The target was a LysR family transcriptional regulator from Pseudomonadota, possibly just one domain of it.

Target sequence: MDRLLSMAVFVSAVEEGSLVSAARRFGLSPSMAGKHVSAIEEQLKVRLLQRSTRKLTLTDVGRSYYTRCKRLLEEYEDANREAQDAQQSVHGILRVAAPTTFGALHLGRVVSNYLAEYHDVSIETR

Starting nanobody, numbered sequentially along the chain: QVQLVESGGGVVQAGGSLRLSCAASGSFDFIARMAWYRQAPGNVRRLVAAIRSVLGRTNYEDSVRGRFTISRDNAENTVSLQMNSLKPEDTAIYYCNVLYYDSSDKSIEDSWGQGTQVTVSS

A model of the two together, with the target as the first chain:
């Protein structure tokens, strides 16, 4: 289970007010979105969400973890934007579509794409 | 326990612009999402634009993309909707919506404004 993607799913669930809405934004089933959050909980041996309630409810740990994940995702997006700005190496579409618009509009997709792309690039190029 | 104060609606000619504003106050830990919805007569309330806390991520209804811009001021807990190139089809009651974390209930709650009328004459 990709850890940055799982954090992004958790953050999105909080910010959408439901796992179902977060799942939709990531193109996941509600079951898969739940598995992402459960994977974090299992690894950390904590509970982040209380799923037996009608409303999305955070545990105290979940509330604190959200704050940390939010900051981490913001730094991740900033690092990517800085790398894109610094490179300025562009084959057509990338130069036109570049850093200011994509960084602001596509966080969920950018996080998912960078996680998969970064992982794949590390395997293929290194 | 969040109170919302909306402003900026009114009557405008087609092609014109308006800026809606909504300020959130009251008791909350953090605001997760701020949004604008609209409801035309005889229709259901529909999302127009939303802005989230992580990097100001936004989304827009297709019909307003490129014409409307949502923004938020986290210091003032205010969300704004800049509406340019207005069309008669944009005529509706616009509602502010806020999702926030209530530390006493430990849950994400929502709050709605009273609505502000936007009328675009042709």
């Amino acid at each position: 289970m990709d850890r940055l993607l799982s954090m992004a799913v958790f953050v999105s669930a909080v910010e959408e007010g439901s796992l179902v809405s977060a799942a939709r934004r990531f193109g996941l089933s509600p079951s898969m979105a739940g598995k992402h959050v459960s994977a974090i909980e299992e690894q950390l041996k904590v509970r982040l969400l209380q799923r037996s309630t009608r409303k999305l409810t955070l545990t105290d740990v979940g509330r604190s973890y959200y704050t940390r994940c939010k900051r981490l995702l913001e730094e991740y997006e900033d690092a990517n934007r800085e790398a894109q700005d610094a490179q300025q190496s562009v084959h057509g579409i990338l130069r036109v579509a570049a850093p200011t618009t994509f960084g602001a509009l596509h966080l969920g997709r950018v996080v998912s794409n960078y996680l998969a792309e970064y992982h794949d690039v590390s395997i293929e190029t290194r | 326990q969040v109170q919302l104060v909306e402003s900026g609606g009114g009557v405008v000619q087609a092609g014109g612009s308006l800026r809606l504003s909504c300020a959130a106050s009251g008791s909350f830990d953090f605001i997760a999402r701020m949004a604008w919805y609209r409801q035309a007569p005889g229709n259901v309330r529909r999302l127009v634009a939303a802005i989230r806390s992580v990097l100001g991520r936004t989304n827009y209804e297709d019909s307003v993309r490129g014409r409307f811009t949502i923004s938020r001021d986290n210091a003032e807990n205010t969300v704004s909707l800049q509406m340019n190139s207005l069309k008669p089809e944009d005529t509706a009651i616009y509602y502010c919506n806020v999702l926030y974390y209530d530390s006493s209930d430990k849950s994400i709650e929502d709050s709605w404004g009273q609505g502000t009328q936007v009328t675009v004459s042709s």

All structures and outcomes here were computational predictions, and none was measured.

## Trial 1

The binder swaps V54Y in CDR2 and I108K in CDR3 ranked higher than the starting design. V54 had rested against target E15 and K70. The larger tyrosine lay along target K70, L73 and E74 and made a backbone hydrogen bond to E15. K108 kept isoleucine's backbone pairing with target L56, an interaction that needs no particular side chain.

The pose shifted, with binder S53 trading its hydrogen bond to target E15 for one to K70, and binder Y101 gaining one to the backbone of target V14. These bonds may have helped, but neither swap could be credited alone. The variant became the parent sequence.

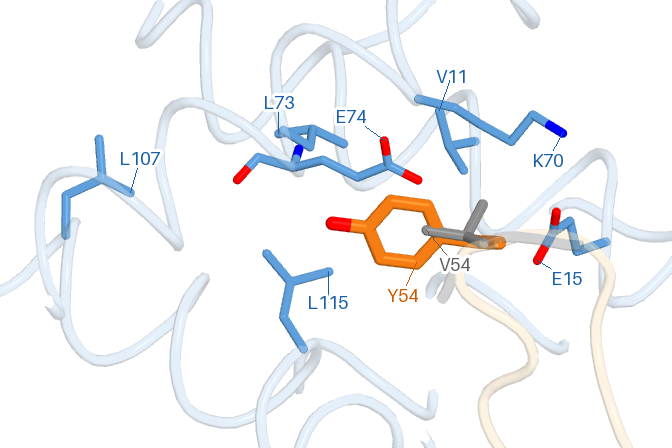
V54Y near target E15, K70, L73 and E74, with the old side chain gray, the new one orange and target residues blue. Only one of the repeated predictions is pictured each time, with dashes for its possible hydrogen bonds; some don't hold up in repeat predictions, and the text doesn't count them.

## Trial 2

R57N in CDR2, with S107H and K108W in CDR3, ranked far below the parent sequence. No reliable pose emerged, so only the old contacts offered clues. Binder R57 had touched target Y118, S107 had met target K55 and T57, and K108 had lain against target G17 and L56. Two adjacent rings may have crowded the backbone pairing there.

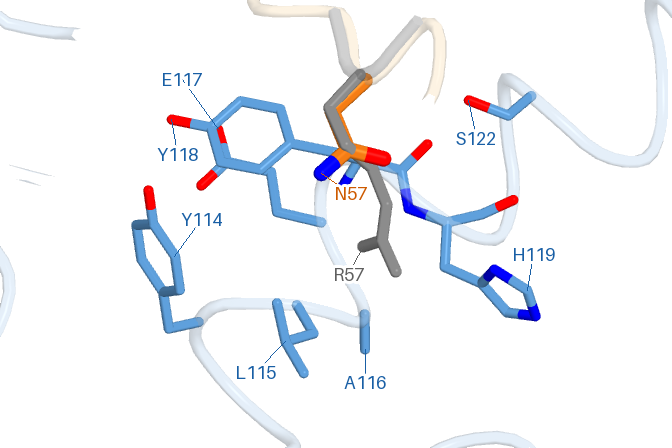
R57N laid onto the earlier pose, near target Y114, E117 and Y118.

## Trial 3

The CDR2 pair R52Y and Y54S was superior by the score. Binder R52 had formed a salt bridge with target E16 but sat near the like-charged target R25. Neutral tyrosine still hydrogen-bonded to E16 and also leaned on target E15. The small S54 kept the backbone bond to E15 and added another hydrogen bond to it.

As the pose shifted, binder R33 lost its salt bridge to target E16, while binder R57 gained one and moved beside target R25. Hydroxyl groups appeared to suit this glutamate pair. Both swaps were carried forward.

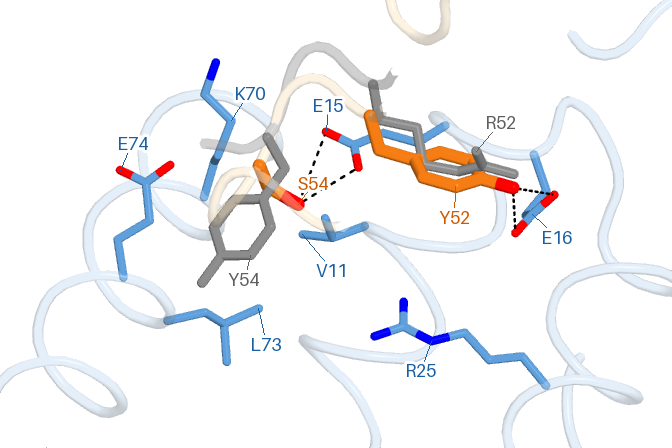
R52Y and Y54S beside target E15, E16, R25 and K70.

## Trial 4

S53T and L55N in CDR2, plus Y101F in CDR3, proved greatly inferior by the score, and the complex could not be modelled with confidence. Binder S53 had hydrogen-bonded to target K70, L55 had contacted target E74 and E77, and Y101 had bonded to the backbone of target V14. Phenylalanine lacks tyrosine's hydroxyl, a plausible cost, although either CDR2 swap could also have been responsible.

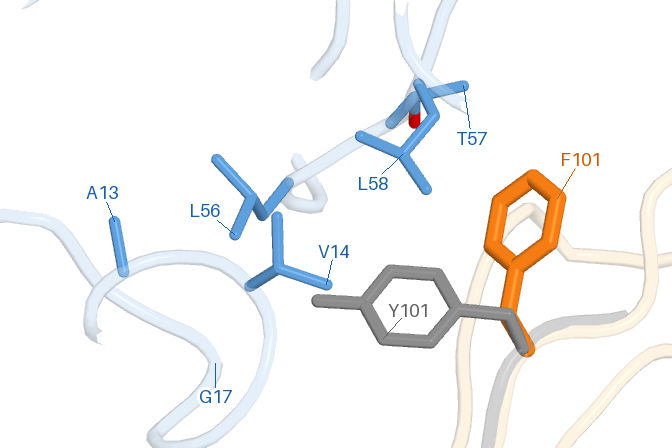
Y101F overlaid on the earlier pose, with target V14, G17 and L58.

## Trial 5

With Y52N and S53M, the design ranked far lower and had no dependable pose. Asparagine offered much less surface than the ring that had covered target E15 and E16, and methionine was a poor stand-in for serine's hydrogen bond to target K70. Either loss might have unsettled CDR2.

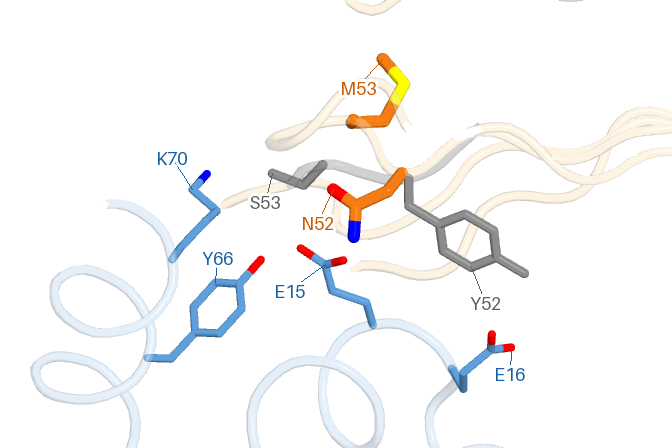
Y52N and S53M placed on the earlier pose, near target E15, E16, Y66 and K70.

## Trial 6

D29G in CDR1, with L99R and E109Y in CDR3, was inferior to the parent sequence by the score. Glycine gave up the salt bridge to target R63 and hardly reached that residue. Y109 still touched target K55 but could not pair with its charge. R99 kept leucine's contact with target E16 and added hydrogen bonds to the backbone of E15 and E16, apparently too little to offset the lost charge pairs.

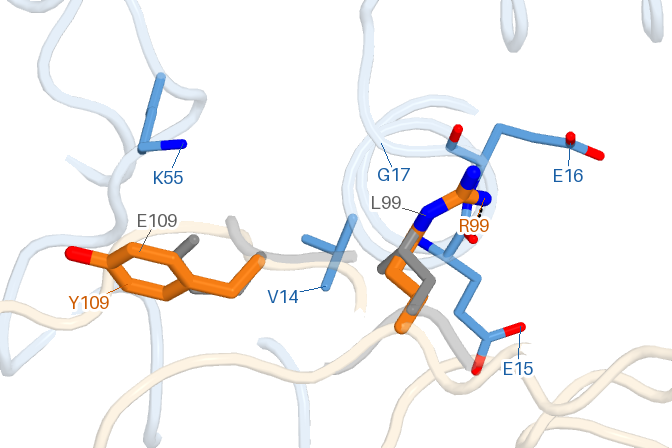
L99R and E109Y with target E15, E16, G17 and K55.

## Trial 7

L55R and G56R in CDR2, combined with K106N in CDR3, ranked higher. R55 retained leucine's backbone hydrogen bond to target E74 and added salt bridges to E74 and D78. Where glycine had made no lasting contact, R56 also paired with target D78, despite lying against the positive target R81. Long, basic side chains seemed well matched to this acidic helix face.

N106 kept the backbone pairing with target L58 and replaced lysine's salt bridge to target D60 with a hydrogen bond, while losing contact with target R63. Its own effect was not isolated. All three swaps entered the parent sequence.

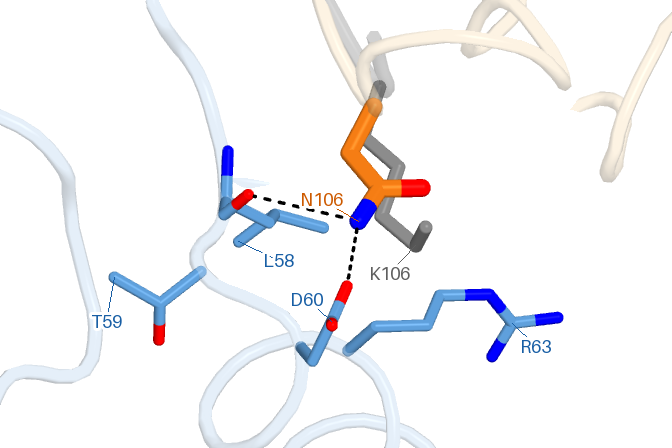
K106N beside target L58, T59, D60 and R63.

## Trial 8

A steep drop in rank followed S54N, R57E and Y101I, and the binder's placement became uncertain. Binder R57 had by then formed salt bridges with both target E15 and E16, so glutamate would probably have been repelled there, even with target R25 nearby. Isoleucine also removed the hydroxyl of Y101, and asparagine replaced the serine bonded to target E15.

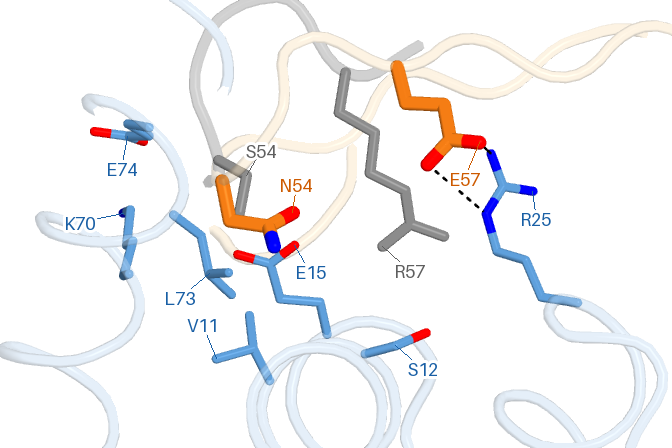
R57E and S54N near target E15, R25, K70 and E74.

## Trial 9

S53K with S54N was far inferior by the score. K53 merely touched target K70, putting a positive side chain where serine had made a hydrogen bond. N54 left target E15 and bonded to target E74 instead, while binder R55 lost all its contacts with E74. The asparagine may have displaced a more useful neighbor.

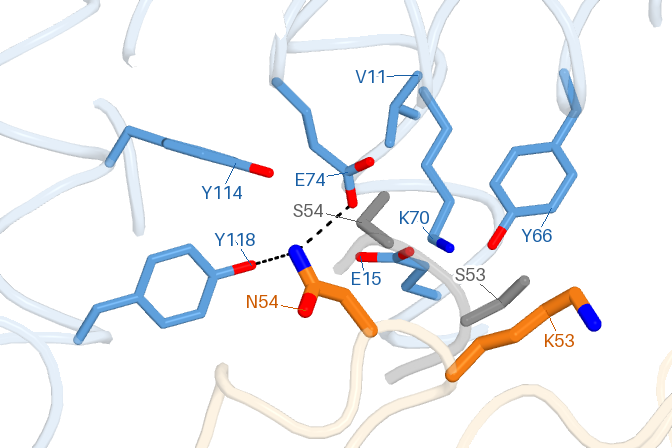
S53K and S54N among target E15, Y66, K70 and E74.

## Trial 10

The combination of S53Y, L99I and Y101V ranked much lower, with no trustworthy model of the complex. It put a large ring in place of the serine facing target K70 and changed the branching of the leucine against target E16 and G17. Valine was also probably too short to span target V14 and L58 as Y101 had. The costs could not be separated.

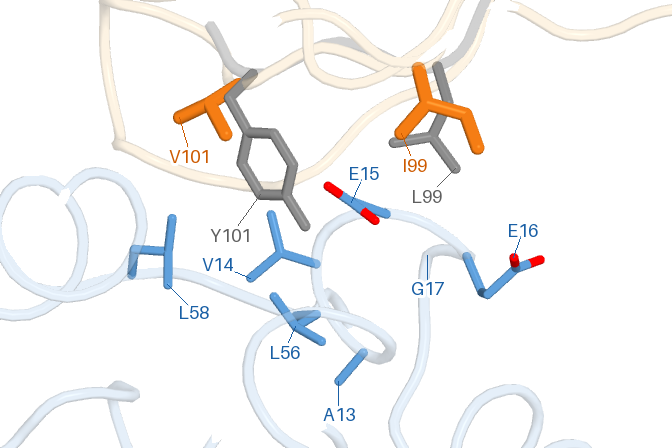
L99I and Y101V with target V14, E16, G17 and L58.

## Trial 11

F30M in CDR1, together with R56K and Y101K, fell far below the parent sequence and gave no convincing pose. Binder F30 had nestled among target V14, L58, R63 and Y66, and Y101 had shared V14 and L58 with it. Replacing both rings with flexible chains, one of them charged, likely disrupted this largely hydrophobic cluster. K56 at least preserved the charge that had paired with target D78.

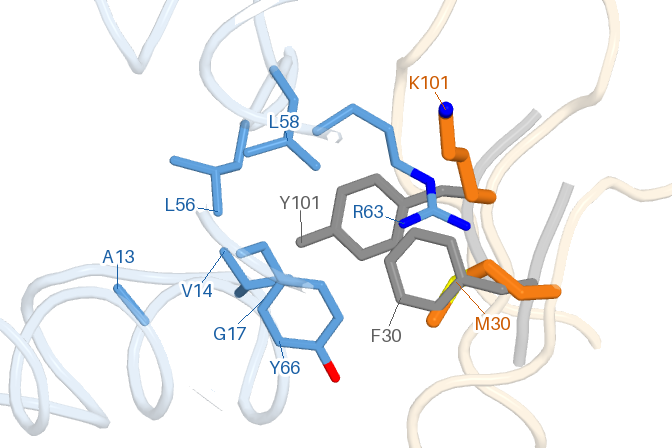
F30M and Y101K superimposed on the earlier pose, near target V14, L58, R63 and Y66.

## Trial 12

R55G, R56I and S107D together were much inferior by the score. Neither G55 nor I56 held a stable contact, so the salt bridges to target E74 and D78 vanished. Binder S54 and A32 also let go of target E15. D107 hydrogen-bonded to target T57, which serine had only touched, but this evidently did not make up for the loosening of CDR2.

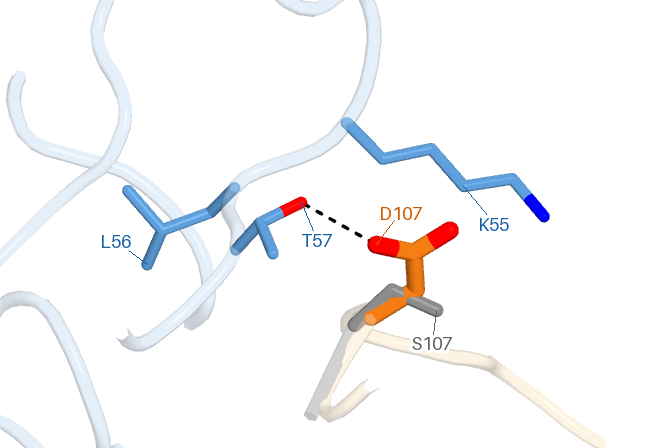
S107D next to target K55, L56 and T57.

## Trial 13

S54V, R55L and R56G restored three starting residues and ranked far lower than the parent sequence. V54 kept the backbone bond to target E15 but had no hydroxyl to offer it. L55 touched target E74 without pairing with its charge, and G56 no longer reached the target. Since N106 remained, the result suggested that the predicted gains relied substantially on CDR2.

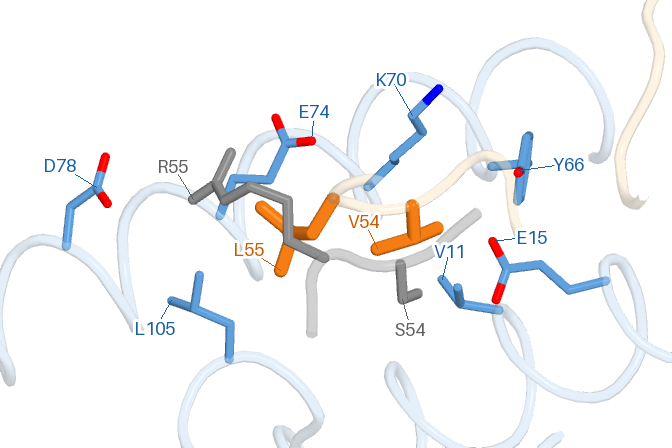
S54V and R55L near target E15, K70, E74 and D78.

## Trial 14

By the score, S54F with R55G was inferior. F54 lay against target K70 and E74 but made neither of serine's hydrogen bonds to target E15, and G55 forfeited the salt bridges to E74 and D78. The drop was milder than in trials 12 and 13, perhaps because binder R56 still paired with target D78.

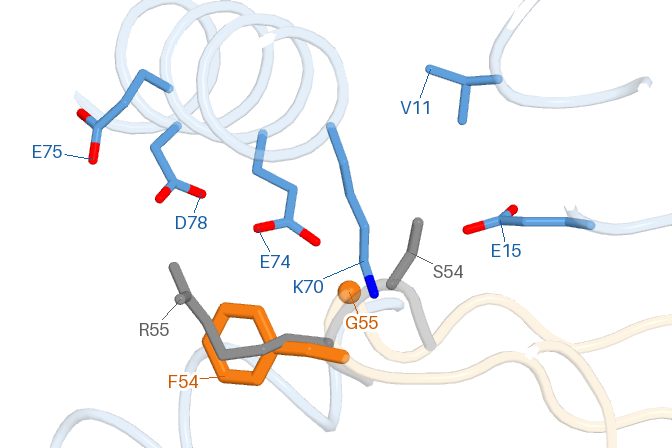
S54F and R55G with target E15, K70, E74 and D78.

## Trial 15

R57Y and K108Y sent the design far down the ranking. Y57 stayed against target R25 but lacked arginine's salt bridges to E15 and E16. Y108 gained a hydrogen bond to the backbone of target V14 while losing the backbone pairing with target L56. The pose shifted, and binder R55 lost its salt bridge to target E74. The new contacts seemed a poor exchange for those lost.

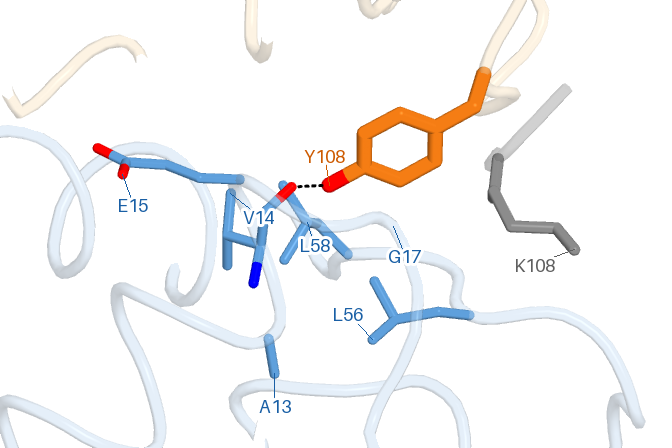
K108Y among target V14, G17, L56 and L58.

## Trial 16

The pair F30Y and Y52R ranked much lower, and no pose could be assigned confidently. Tyrosine added a hydroxyl to the ring seated by target V14 and L58, where it may have fitted poorly. Arginine removed the ring against target E15 and E16. Earlier designs had accommodated R52, however, so it was not inherently incompatible with this surface.

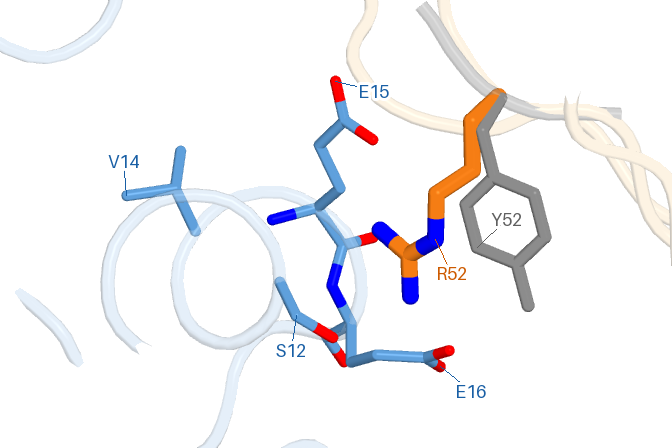
Y52R laid onto the earlier pose, beside target V14, E15 and E16.

## Trial 17

R57W with L99H was inferior by the score. Tryptophan spread over target V11, S12 and R25 but gave up the salt bridges to E15 and E16. H99 hydrogen-bonded to the backbone of target E16 in place of leucine's contacts with E16 and G17. As in trial 15, an aromatic ring did not appear to substitute for the charge of binder R57.

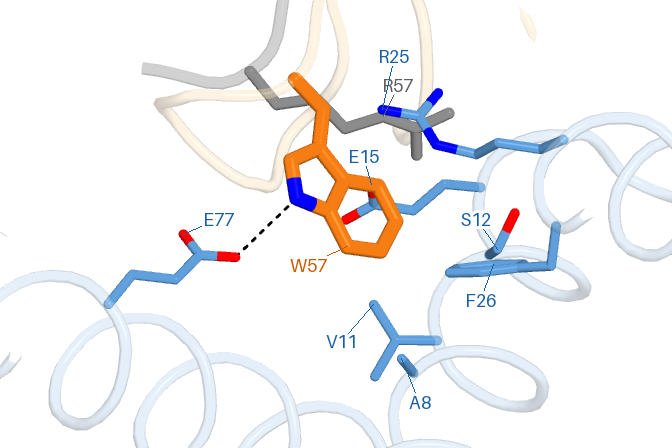
R57W near target V11, S12, E15 and R25.

## Trial 18

F30W and S107I ranked far lower. The larger W30 still met target L58, R63 and Y66 but lost V14, suggesting a poorer fit. I107 added a contact with target K55 to serine's contact with T57. Binder R55 also lost its salt bridge to target E74, a distant change that the local contacts did not explain.

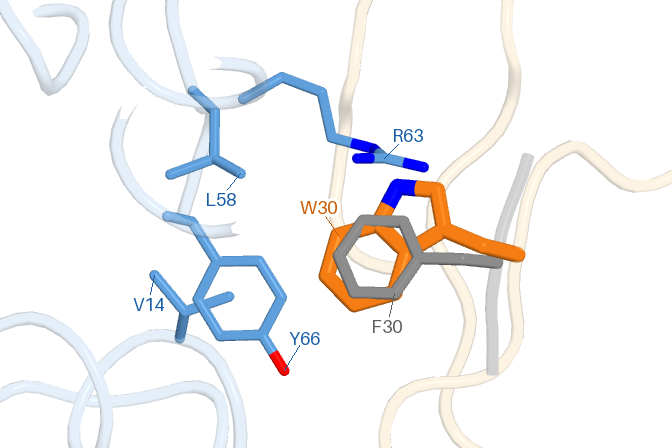
F30W with target V14, L58, R63 and Y66.

## What the predictions favored

The best design came from trial 7 and ranked far above the start, with a confidently predicted interface. It carried R52Y, V54S, L55R, G56R, K106N and I108K.

Final sequence: QVQLVESGGGVVQAGGSLRLSCAASGSFDFIARMAWYRQAPGNVRRLVAAIYSSRRRTNYEDSVRGRFTISRDNAENTVSLQMNSLKPEDTAIYYCNVLYYDSSDNSKEDSWGQGTQVTVSS

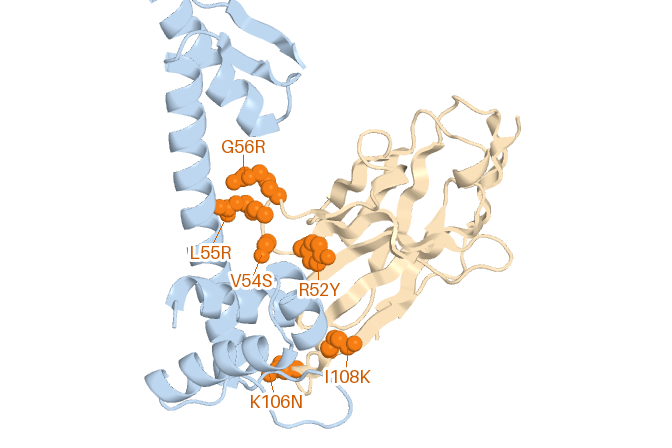
The final complex, with the target pale blue, the binder pale orange and side chains that differ from the start as orange spheres.

Every trial combined swaps, so preferences at single positions remained inferences. The predictions favored a CDR2 that complemented the target's acids: arginines at binder 55 and 56 for target E74 and D78, and another at 57 for E15 and E16. Binder Y52 and S54 added hydrogen bonds to target E16 and E15, and the small S53 bonded to target K70.

Around target V14 and L58, the models favored phenylalanine at binder 30 and tyrosine at 101, with L99 nearby against target E16 and G17. Binder N106 and K108 paired through their backbones with target L58 and L56, while the acidic D29 and E109 met target R63 and K55.

The predictions argued against removing those salt bridges for extra surface contact, enlarging binder S53 or placing a large aromatic residue at 108. They also argued against replacing F30 or Y101, since every variant that changed either ranked far lower, even with a closely related ring.